Engineer: The target is a thiol-disulfide isomerase from Cyanophyceae.

Target sequence: MSIFDRKSQPPSSHQSPNQEVLDYLAKQEMETYVLRLYVASNSLRSMRAIQRIQKLCEERLPGRYELEIVDIYQDPERLEQDQVFAVPTLIKQLPPPLQRLIGDMTDMDKLISCLDI

Starting minibinder: MKIEEFLKELEELQKEYFVITLNDIGDIEISEEERKELEEIAEKYGGEKFKSKFNGYGFEDVEVESLIIVIPKKYKEEVKKILQQ

Folding the sequences together gives this model.
């Protein structure tokens, strides 16, 4: 029963002290987006999501983004560690707020709206 | 099987083949268009198809069905171009 009560976890340890730093940087008017795309390499949907997100970033955020591709076939622990429940999943860490988008990244209007780009 | 075992089997297949998967994890369903696309690739390039089921790591016993296509490695770059169009 206690194992399922995760509200006692602070915002994850990657989030609490780093969140204060991230908030400070946002107040400095940083324009760099920090994105992670969780994929399964060789997966059809993942191969397409990578292409779509790379294209979106170059069209909407040229020179203003950092994109990390996290391949769960190489690092399956990242699913649990980062609380990713499906692939592909795109996470925007910066600028705040943190946002998660699940799916094959086909709806560009949804992506642009949710990421505020 | 468990996702760790599934991933081990994929790694072994990748030693000899170009492996392409189509699976749902979470609420993402396989479309018939995607299924037919992969089946046509397997047929054209002399590949084989498999179905496998595994339980998602970290999910509460959600069963995932995976369609797995293996083709000769020599066609890897050609097939990647087709699939990424």
């Amino acid at each position: 029963m206690s194992i399922f009560d995760r509200k006692s976890q602070p915002p994850s340890s990657h989030q609490s002290p780093n969140q204060e730093v991230l908030d400070y940087l946002a107040k400095q008017e940083m324009e760099t987006y920090v994105l992670r795309l969780y994929v399964a390499s060789n997966s059809l949907r993942s191969m397409r999501a990578i292409q779509r997100i790379q294209k979106l970033c170059e069209e909407r955020l040229p020179g203003r983004y950092e994109l990390e591709i996290v391949d769960i076939y190489q690092d399956p622990e990242r699913l649990e560690q980062d609380q990713v429940f499906a692939v592909p999943t795109l996470i925007k860490q910066l600028p705040p707020p943190l946002q998660r988008l699940i799916g094959d990244m086909t709806d560009m209007d949804k992506l642009i709206s949710c990421l505020d780009i | 099987m468990k996702i760790e075992e599934f991933l081990k089997e994929l790694e072994e297949l990748q030693k000899e083949y170009f492996v392409i998967t189509l699976n749902d994890i979470g609420d993402i369903e396989i479309s018939e268009e995607e299924r037919k696309e992969l089946e046509e690739i397997a047929e054209k390039y002399g590949g084989e198809k498999f179905k496998s089921k595994f339980n998602g790591y970290g999910f509460e016993d959600v069963e995932v069905e995976s369609l797995i296509i293996v083709i000769p490695k020599k066609y890897k770059e050609e097939v990647k171009k087709i699939l990424q169009q």

Analyst: Every structure and binding outcome here is computed rather than measured.

Engineer: The first design is L10→I/Q84→L. The binder's L10, in helix 1, rests against target Y73, and Q84, in helix 3, has a backbone hydrogen bond with target Q51. What happens?

Analyst: Computed binding goes up, making this the current lead. I10 only grazes target N42, while L84 keeps the hydrogen bond and adds contact with target M47 and R48. Leucine plausibly suits methionine and the hydrocarbon stretch of arginine, though either replacement could be responsible.

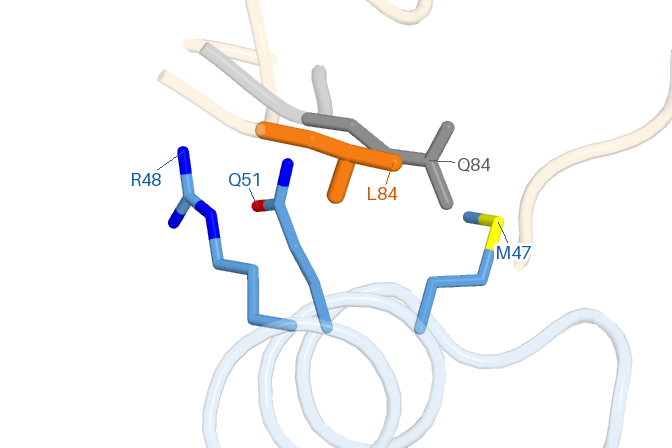
Q84→L beside target M47, R48 and Q51, with the old side chain gray, the new one orange and target residues blue. Throughout, dashed lines are the polar contacts of just the one model drawn; some don't hold up in repeat predictions, and the text doesn't count them.

Engineer: Next is Q14→M/N23→D. Q14, in helix 1, hydrogen-bonds to target N42, and N23, in strand 1, has no lasting contact.

Analyst: The pair is predicted to improve binding and is carried forward. The binder shifts position, M14 has no consistent partner, and D23 gains a backbone hydrogen bond with target R45. A negative charge near arginine may help, but the two replacements and the shift cannot be separated.

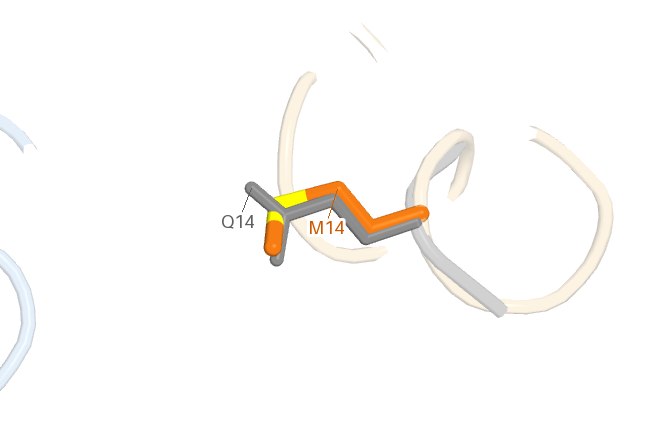
Q14→M with the old binder overlaid on the new pose, and no target residue near enough to draw.

Engineer: What about V19→N? This strand 1 valine just brushes target N42.

Analyst: It is predicted to be highly damaging, and no reliable bound arrangement emerges. So faint a contact hardly explains that. Valine favors strands more than asparagine does, so it may support the binder's own structure.

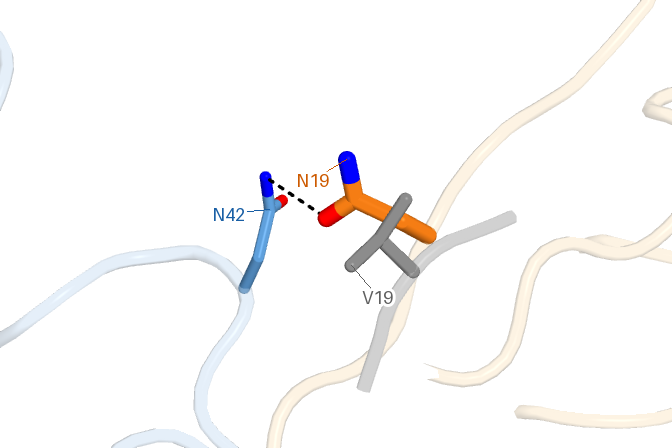
V19→N beside target N42.

Engineer: And V19→A/L83→F? Besides that valine, this changes L83 in helix 3, which lies against target L44 and has a backbone hydrogen bond with target R48.

Analyst: Computed binding drops sharply, and the binder's placement is again uncertain. Alanine may support the strand poorly, or phenylalanine may crowd the site around target L44. The current lead stands.

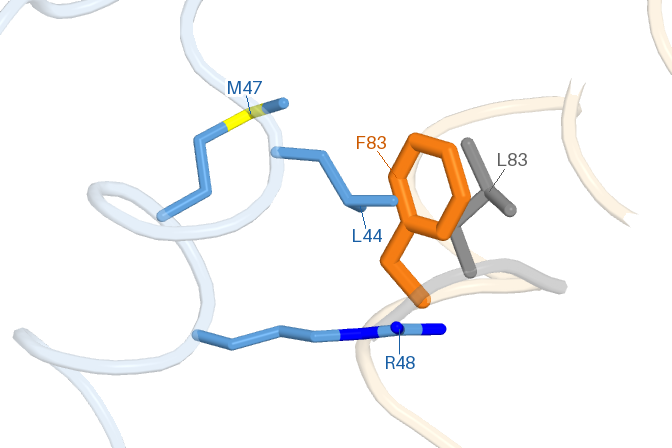
L83→F overlaid on the earlier design's pose, with target L44, M47 and R48.

Engineer: Y57→D changes a loop tyrosine that touches target L79, F85, A86 and V87. How does it fare?

Analyst: It is predicted to be tolerated, with about the same result, and is not kept. D57 makes no persistent contact with that hydrophobic patch. Binder I25 gains contact with target G103, while binder E29 loses its bond with target R45. The tyrosine's contacts appear dispensable.

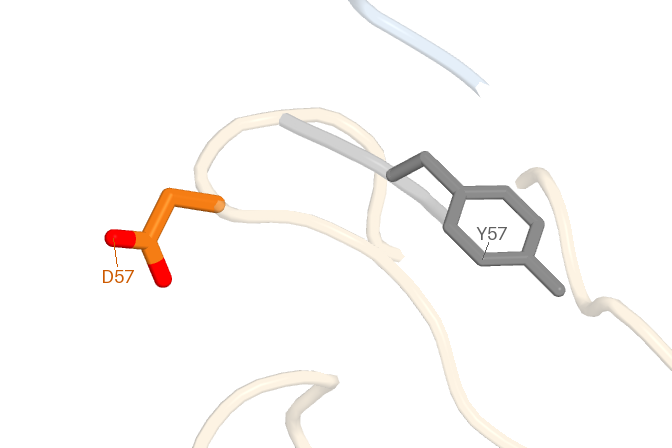
Y57→D with the old binder overlaid on the new pose, and no target residue within drawing range.

Engineer: Then I20→N/E29→M. I20, in strand 1, sits against target L44, and E29, in a loop, has that backbone hydrogen bond with target R45.

Analyst: This design is predicted to bind far worse, with no dependable docking to inspect. A polar amide is a poor partner for leucine, so I20→N is a plausible cause, but removing an acid near target R45 could also matter.

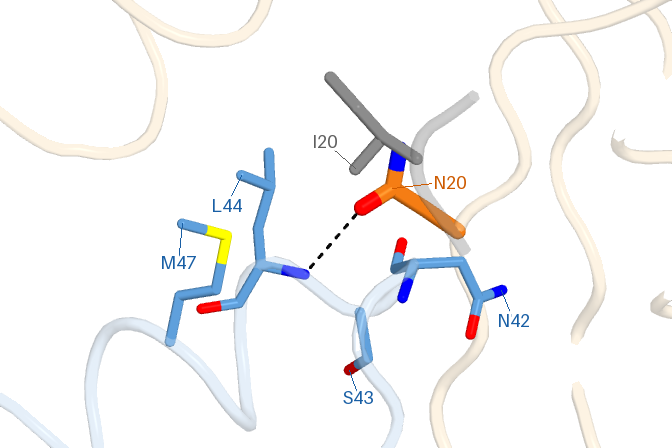
I20→N among target N42, S43, L44 and M47.

Engineer: What does Y57→W do? The current lead still has tyrosine against target L79, F85, A86 and V87.

Analyst: It is predicted to stabilize the complex and becomes the current lead. W57 lies against target F85, and binder I25 loses contact with target A86. The broader ring may fit the phenylalanine better, although the contacts alone don't explain the gain.

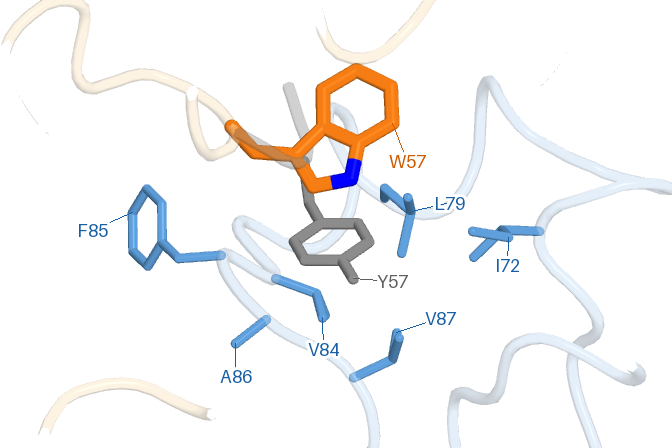
Y57→W with target I72, L79, V84, F85, A86 and V87.

Engineer: Consider T21→Y. In strand 1, T21 pairs backbone to backbone with target N42 and L44, and makes a further hydrogen bond to N42.

Analyst: Computed binding goes down. Y21 preserves the backbone pairing and leans on target N42 and S43, but the further hydrogen bond is gone. This polar loop seems to prefer a small hydroxyl-bearing side chain to a ring.

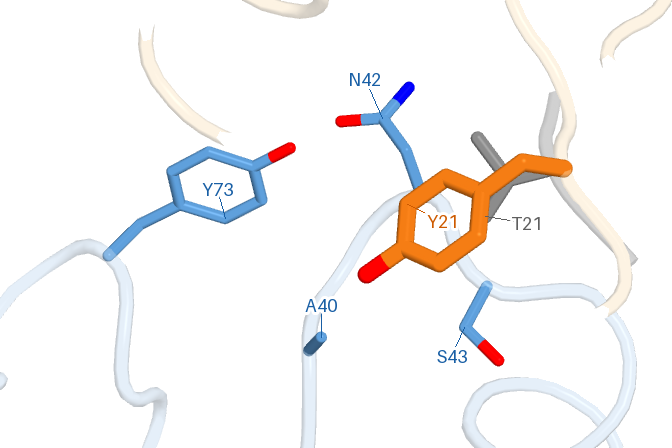
T21→Y near target A40, N42, S43 and Y73.

Engineer: How about E11→Y? This helix 1 glutamate rests on target Y73.

Analyst: It is predicted to impair binding severely. Y11 still touches Y73, but binder T21 loses its extra hydrogen bond to target N42. The ring may nudge the neighboring interface out of place, though the size of the drop is not well explained.

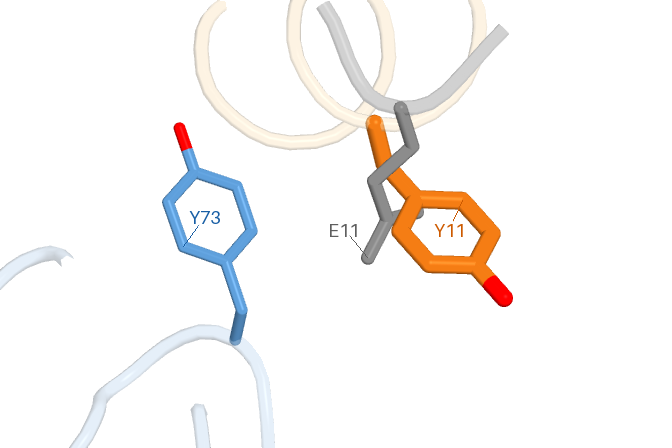
E11→Y beside target Y73.

Engineer: Next, L83→Y, at the leucine that meets target L44 and has a backbone bond with target R48.

Analyst: The design is predicted to bind worse. Y83 retains the backbone bond, but neither it nor binder L38 now contacts target L44. Binder E11 also leaves target Y73, and T21 loses its extra bond. The ring probably disrupts the close fit of leucines around L44.

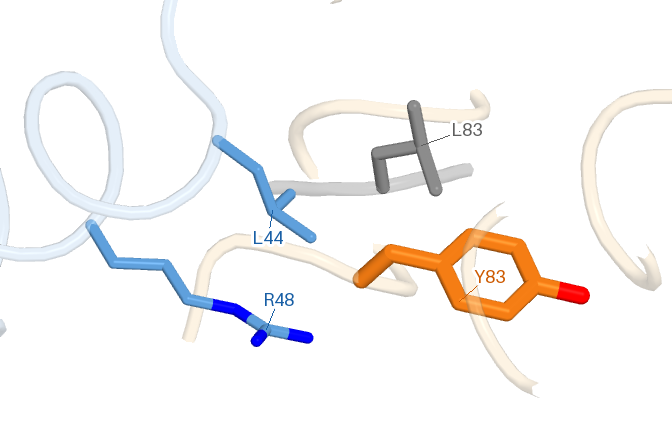
L83→Y with target L44 and R48.

Engineer: And L38→M/L83→F? L38, in helix 2, and L83 both press against target L44.

Analyst: Together they are predicted to destabilize the complex greatly. F83 keeps the leucine's contacts, while M38 scarcely reaches target L44. Loosening that hydrophobic cluster may be the cost. Every design with a ring at 83 has fallen in the predictions, but phenylalanine never appears alone.

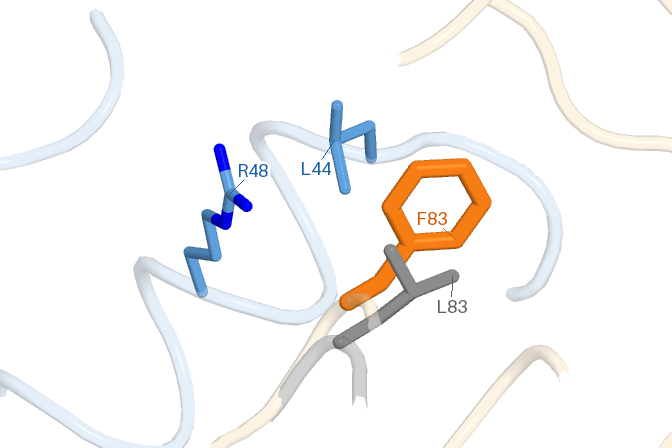
L83→F next to target L44 and R48.

Engineer: Now I10→W/T21→F. I10 touches target Y73 in the current lead, and T21 has its hydrogen bonds with target N42 and L44.

Analyst: Computed binding falls steeply. W10 finds no stable partner, and F21 keeps the backbone pairing and touches N42 but lacks the extra hydrogen bond. Binder E11 and W57 also lose target Y73 and F85, respectively. Bulk at either position could be to blame, and the result is consistent with T21→Y.

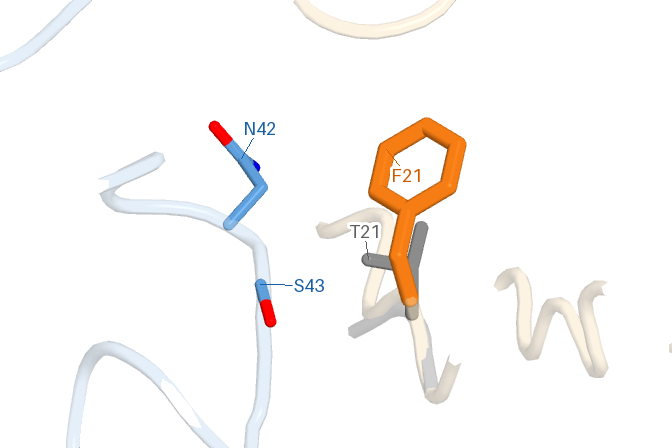
T21→F beside target N42 and S43.

Engineer: What about W57→I, at the loop tryptophan lying against target F85?

Analyst: It is predicted to be damaging. I57 touches target L79 instead, binder E11 loses target Y73, and T21 loses its extra bond. Since aspartate roughly matched tyrosine here, hydrophobicity alone cannot be the rule. Tryptophan's particular shape may be what helps.

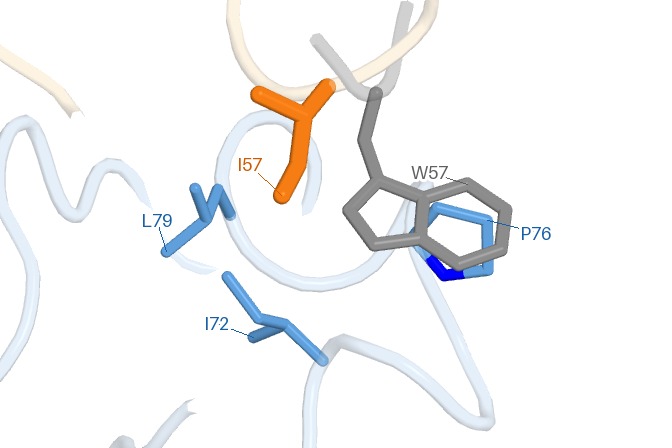
W57→I with the old binder overlaid on the new pose, showing target I72, P76 and L79.

Engineer: K80→L changes a helix 3 lysine with no regular target contact. What is the result?

Analyst: It is predicted to be advantageous, and this becomes the current lead. L80 reaches target M47, which binder L84 already contacts from one helical turn away. Exchanging a charge for leucine probably extends the hydrophobic cover over that methionine.

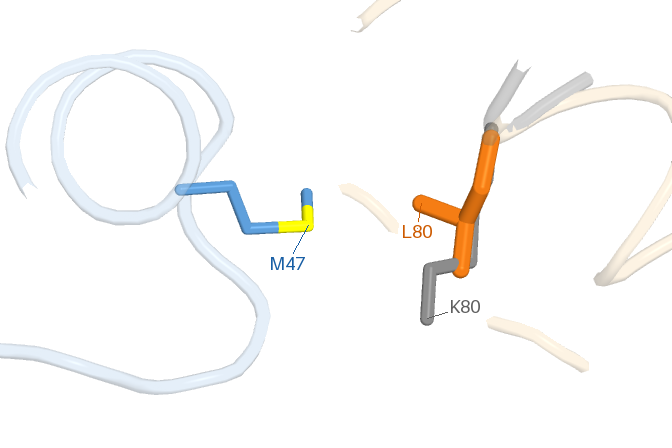
K80→L beside target M47.

Engineer: Then I3→A/E11→K, both in helix 1. I3 has no sustained contact with the target, while E11 rests on target Y73.

Analyst: The pair is predicted to impair binding. A3 stays clear and K11 still touches Y73. Farther off, binder I25 trades target D104 for I102, and binder I28 loses a backbone bond with target R45 while gaining contact with G103. The charge reversal or weaker packing within the binder could be responsible.

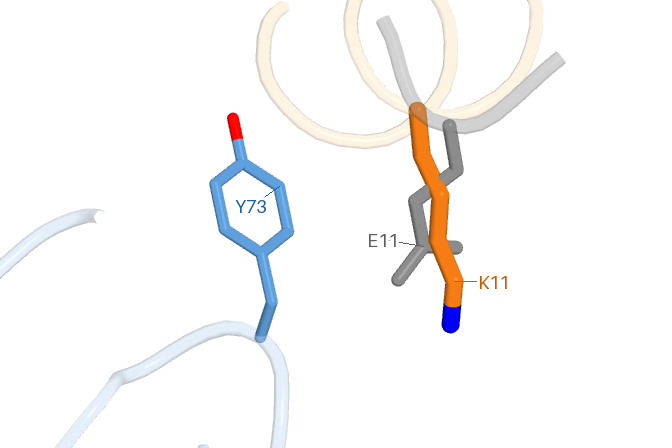
E11→K beside target Y73.

Engineer: How does Q85→N fare? The binder's terminal glutamine has no enduring contact.

Analyst: Computed binding is essentially unchanged, so the current lead stays. N85 doesn't engage the target either, and shortening a free polar side chain presumably matters little.

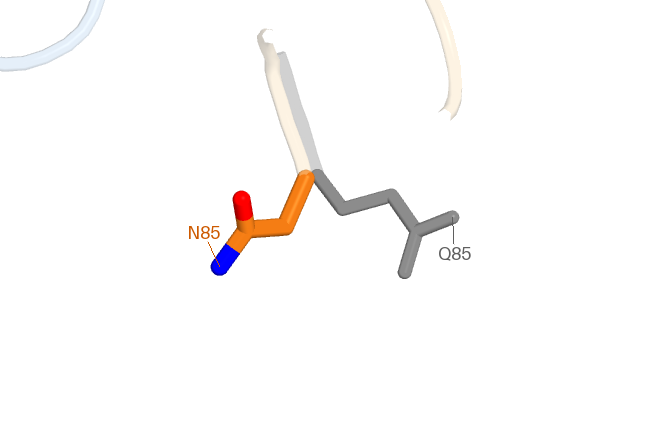
Q85→N, with no target residue close enough to show.

Engineer: And I20→V, at the strand 1 isoleucine against target L44?

Analyst: It is predicted to be tolerated, with no clear gain, and is not adopted. V20 holds the L44 contact, and binder W57 picks up target L79. Valine is also branched, hydrophobic and suited to strands, which likely preserves the fit.

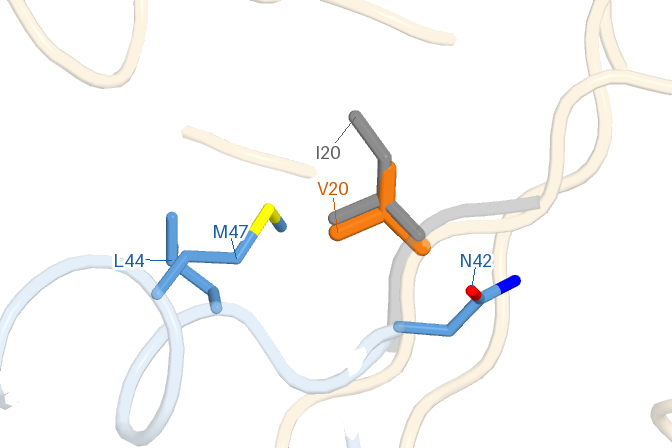
I20→V with target N42, L44 and M47.

Engineer: Which design is best overall?

Analyst: The one carrying L10→I/Q14→M/N23→D/Y57→W/K80→L/Q84→L. It is predicted to bind far better than the starting design, with a confidently modelled interface.

Final sequence: MKIEEFLKEIEELMKEYFVITLDDIGDIEISEEERKELEEIAEKYGGEKFKSKFNGWGFEDVEVESLIIVIPKKYKEEVLKILLQ

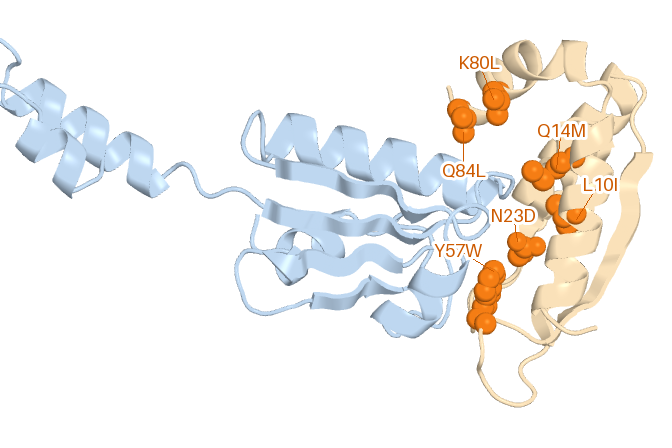
The final complex, with the target pale blue, the binder pale orange and side chains that differ from the start as orange spheres.

Engineer: What does this target want from a binder?

Analyst: The predictions favor a strand that pairs with the backbone of target N42 and L44, with a small threonine at binder position 21 adding a hydrogen bond. Valine is favored at 19, despite its minimal contact. Target L44 is best surrounded by aliphatic side chains: isoleucine or valine at 20, and leucines at 38 and 83. Leucines at 80 and 84 cover target M47, with the gain at 80 shown on its own.

In the final model, target R45 takes backbone hydrogen bonds with binder D23, I28 and E29 and a salt bridge from E34, while target R48 pairs with binder E37. Those salt bridges are never varied, so their worth is an inference. Binder W57 spans target I72, F85, A86 and V87, and tryptophan is the best residue tried there. Binder L7, I10 and E11 meet target Y73.

The predictions argue against asparagine at 19, tyrosine at 11, 21 or 83, and isoleucine at 57. Phenylalanine at 21 or 83, a polar residue at 20 and lysine at 11 are also suspect, though each appears only alongside another replacement.